# A nanobody against a phage tape-measure protein

Let's begin with the surface our nanobody covers on a tail length tape-measure protein from Caudoviricetes. Aspartates on its strands and a helix make it acidic, while neighboring loops offer aromatic and aliphatic side chains.

The target sequence: MTEYKDLKMKYTENDIKEGTKLRCTKTIPEWWQLGKVYTVSLNDGILQITDDNGDGAYTDFMLDCLNGNYTTLSFEIVEE

The starting nanobody: QVQLQESGGGLVEAGGSLRLSCLGSGLPTKYPKMGWFRQAPGKEREFVASIMLTTGRANYADSVKGRFTISRDNAKNTVYLQMSSLKPEDTAVYYCAGPDSLANLVWGQGTQVTVSS

Numbering runs sequentially along each chain, without an antibody scheme. However plausible they seem, the structures and binding effects here are computed, not measured. Each candidate adds a mutation to the best design so far, which we call the template.

## R57Y

Following R57Y, the target is predicted to be bound less well than by the template. In CDR2, R57 forms a salt bridge with target D55 and a hydrogen bond to the backbone of target G54. The tyrosine candidate cannot be placed reliably, so we can only suspect the lost charge.

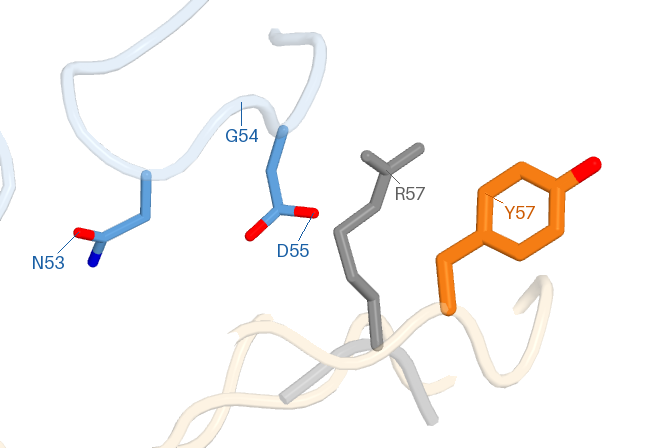
R57Y beside target G54 and D55, with the old side chain gray, the new one orange and target residues blue. Here and below, any dashes link polar atoms that lie close in one sampled model; the text follows the consensus of the predictions, so the two can differ.

## R57K

With R57K, the modelled complex stays about as strong as before. Lysine keeps the bond to target G54 but loses the salt bridge, while binder K30 and F37 add contacts with target D64 and W31, respectively. Perhaps a positive charge near this acidic patch is enough. The template keeps arginine.

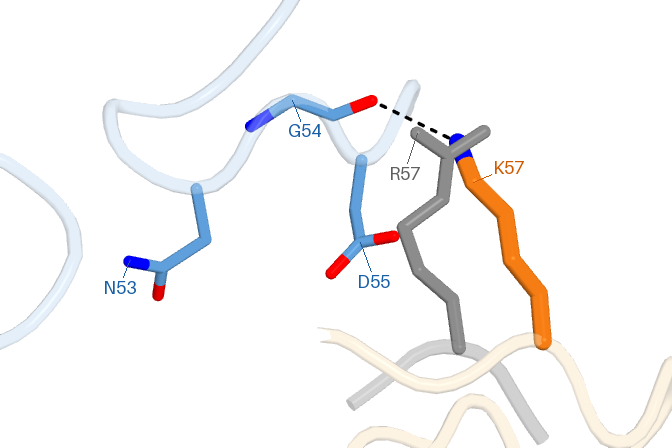
R57K beside target N53, G54 and D55.

## Y31H

Here is the prediction for Y31H: binding is down. In CDR1, Y31 nestles among target W31, W32, A57 and F61 and hydrogen-bonds to target D51. Histidine's smaller ring may fill that space poorly, though we have no dependable structure to check.

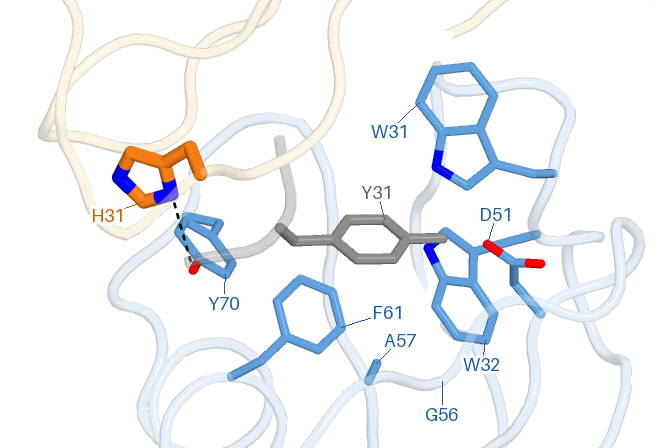
Y31H among target W31, W32, D51, A57 and F61.

## L102E

Against the template, L102E is predicted to leave binding about unchanged. This CDR3 leucine meets target T71 through a hydrogen bond between backbones, whereas glutamate only grazes target N69 and Y70. The side chain seems to matter little, and leucine stays.

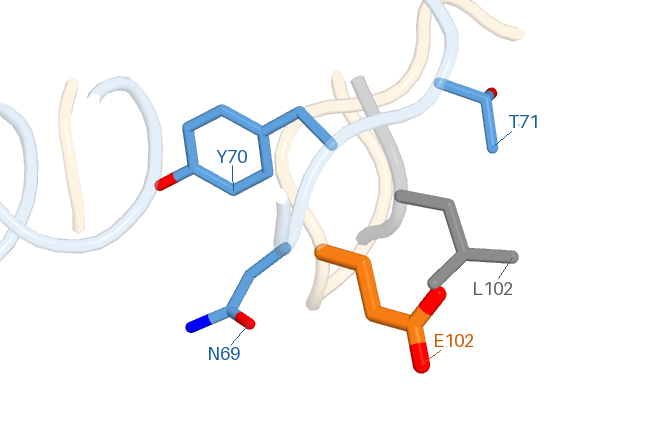
L102E near target N69, Y70 and T71.

## Y31F

Following Y31F, we expect the target to be held far less tightly. Phenylalanine keeps the ring but lacks the hydroxyl that reaches target D51. Its placement is uncertain, but histidine's milder loss suggests that a polar group on the ring matters.

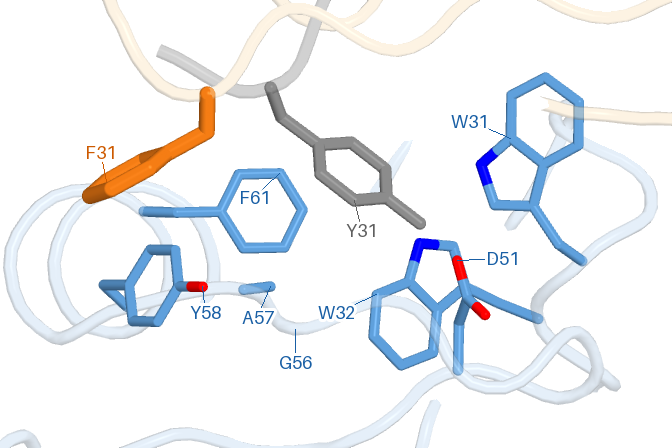
Y31F among target W31, W32, D51 and F61.

## Y31V

Owing to Y31V, the modelled complex weakens greatly. No trustworthy arrangement emerges, but valine has neither a ring to lay against the target's aromatics nor a hydroxyl for its D51. Tyrosine probably suits this site by supplying both.

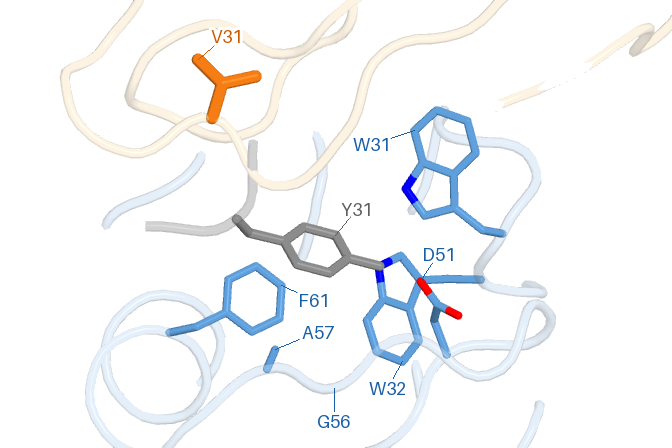
Y31V laid onto the template's pose, with target W31, W32, D51 and F61.

## K33R

For K33R, the call is that predicted binding falls. K33, in CDR1, lies against target W31 and forms salt bridges with target D51 and D55. Arginine preserves the charge, so its broader tip may be the difficulty, although its position is unresolved.

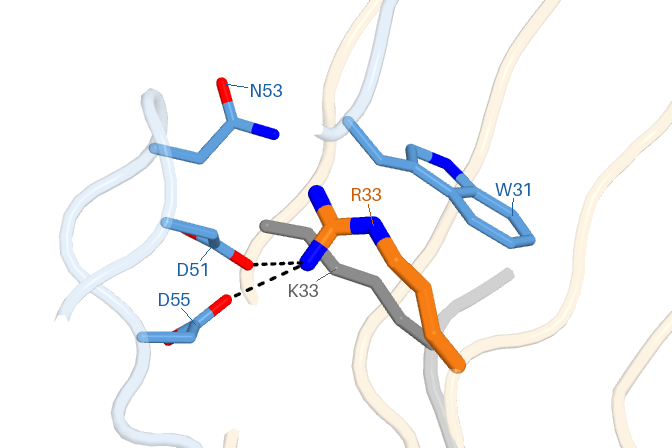
K33R beside target W31, D51 and D55.

## A103M

Compared with the template, A103M is predicted to make a better binder. In CDR3, alanine contacts target Y70 and makes a backbone hydrogen bond to target T72. Methionine keeps both and also reaches target F61 and L73, plausibly covering hydrophobic surface beyond alanine's reach. A103M joins the template.

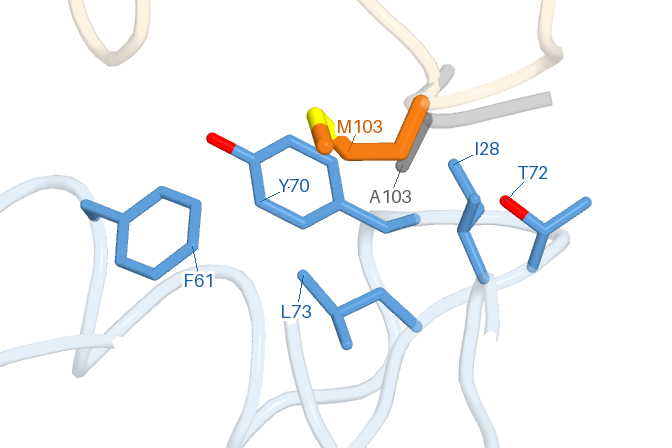
A103M among target F61, Y70, T72 and L73.

## P99L

Following P99L, the target is expected to be bound more tightly. Proline and leucine both rest against target W31 from this CDR3 position. Elsewhere, binder S50 gains a hydrogen bond to that tryptophan and binder N59 gains one to target N53, while binder M103 loses touch with target F61. Replacing the rigid proline may let the interface settle better. We carry P99L forward.

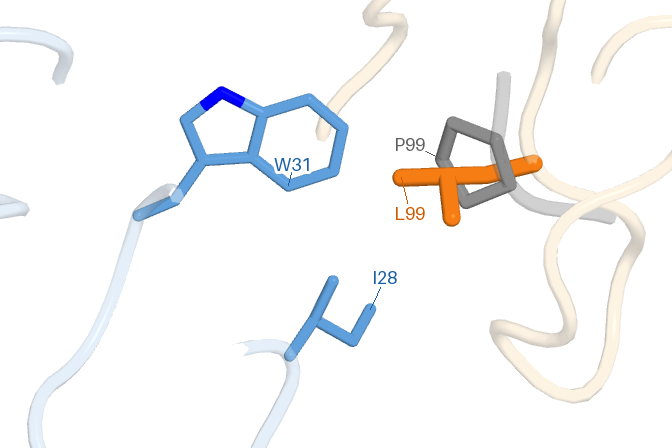
P99L beside target I28 and W31.

## L105Y

Owing to L105Y, the computed complex strengthens. Old and new CDR3 side chains both meet target I28 and W31, so the contacts alone don't explain the gain. A broad ring with a polar tip may suit this target loop better. L105Y enters the template.

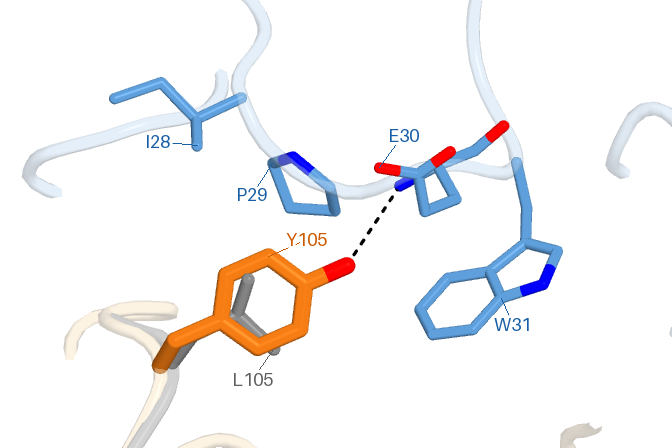
L105Y beside target I28, P29, E30 and W31.

## K33W

Here is the prediction for K33W: binding is sharply down. Tryptophan still meets target W31 but gives up the salt bridges to target D51 and D55. Binder F37 and S50 also lose their hold on target E30 and W31, respectively. New hydrogen bonds from binder T55 and R57 apparently cannot compensate. Since arginine also costs something, charge and shape probably both count.

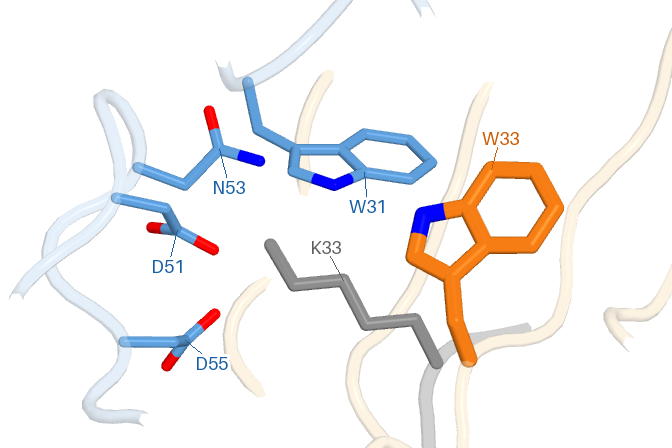
K33W beside target W31, D51 and D55.

## Y105F

Against the template, Y105F is predicted to leave a poorer binder. Phenylalanine retains the contacts with target I28 and W31. With leucine also inferior, we can infer that tyrosine's hydroxyl helps, though the contacts reveal no partner for it.

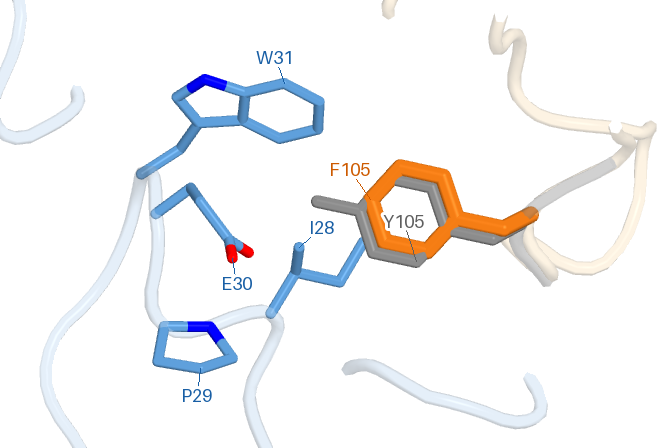
Y105F beside target I28, P29, E30 and W31.

## R57V

Following R57V, the predicted grip on the target loosens. Arginine leans on target D55 and pairs with its charge; valine merely brushes it, although binder M103 picks up contact with target L73. Taken with tyrosine and lysine, this suggests a preference for a long, positive side chain.

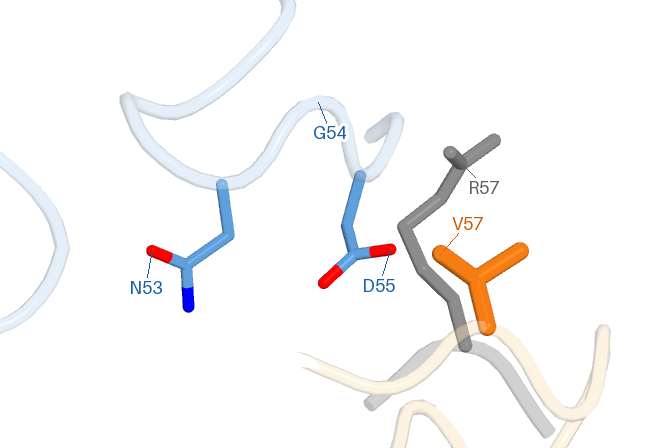
R57V beside target N53, G54 and D55.

## N104D

Owing to N104D, the modelled complex becomes much weaker. This CDR3 asparagine rests against target T71. Aspartate hydrogen-bonds to that threonine, but binder S50 loses its bond to target W31. A likely cost is bringing negative charge to an already acidic target.

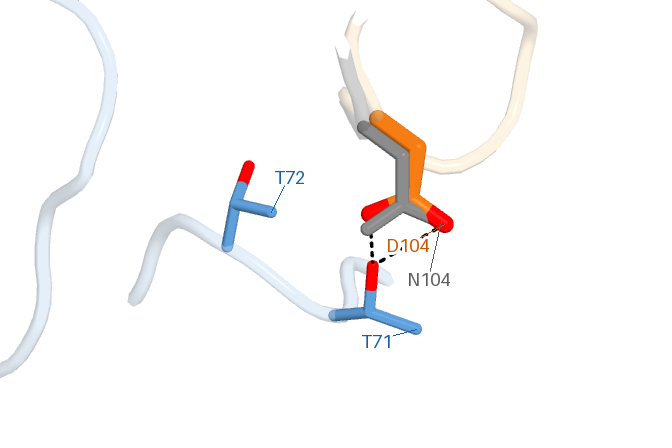
N104D beside target T71 and T72.

## M52I

For M52I, the call is a steep drop in predicted binding. In CDR2, M52 lies along target D55. Isoleucine branches near the backbone and may not fit where flexible methionine does, but without a reliable structure that remains a guess.

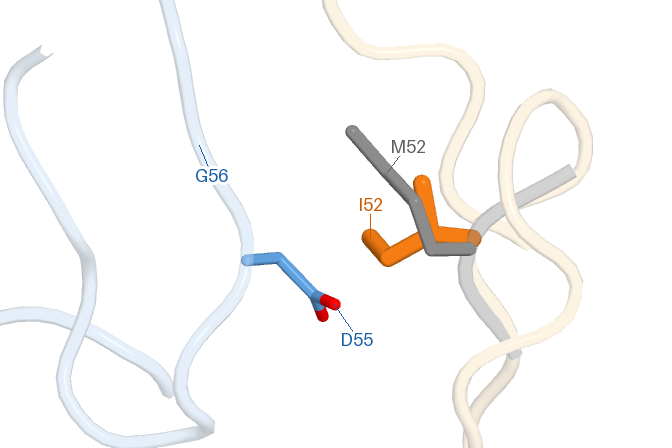
M52I laid onto the template's pose, with target D55 and G56.

## L99E

Compared with the template, L99E is predicted to make a far poorer binder. The nanobody shifts, and glutamate meets target Y70 where leucine meets target W31. Binder Y31 and S50 lose hydrogen bonds to target W32 and W31, respectively, and binder K33 loses its packing against target D55. An acid seems ill suited to covering this tryptophan.

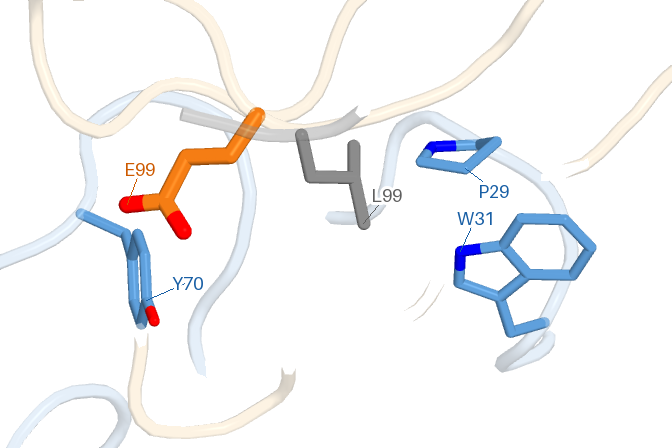
L99E near target P29, W31 and Y70.

## P99L/A103M/L105Y

The best design overall carries P99L/A103M/L105Y, all in CDR3. It is predicted to bind far better than the start, and its interface is modelled with confidence.

Its sequence: QVQLQESGGGLVEAGGSLRLSCLGSGLPTKYPKMGWFRQAPGKEREFVASIMLTTGRANYADSVKGRFTISRDNAKNTVYLQMSSLKPEDTAVYYCAGLDSLMNYVWGQGTQVTVSS

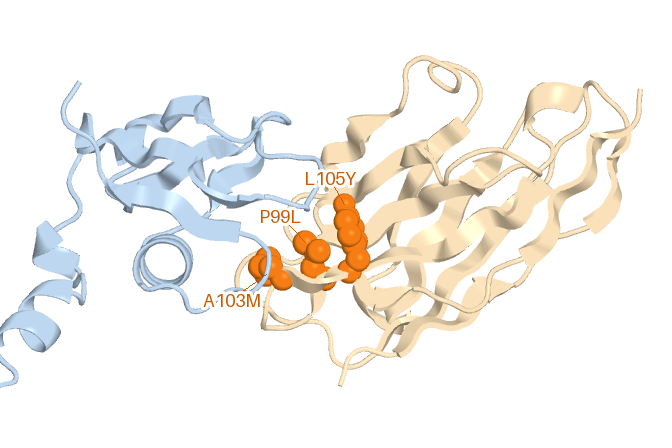
The whole final complex, with the target pale blue, the binder pale orange and the P99L/A103M/L105Y side chains as orange spheres.

So what does this target want? Around its aspartates, the predictions favor positive side chains on the binder: lysine at 33 for target D51 and D55, and arginine or lysine at 57. Binder K30 also pairs with target D64, though no candidate tests it. They favor tyrosine at binder position 31, with both ring and hydroxyl, and methionine over isoleucine at 52.

In CDR3, they favor substantial side chains over the target's hydrophobic surface: leucine at 99 against target W31, methionine at 103 against target Y70, and tyrosine at 105 against target I28 and W31. Binder position 102 tolerates glutamate, but the predictions argue against acids at 99 or 104, against removing the charge at 33 or 57, and against stripping the hydroxyl from binder Y31 or Y105.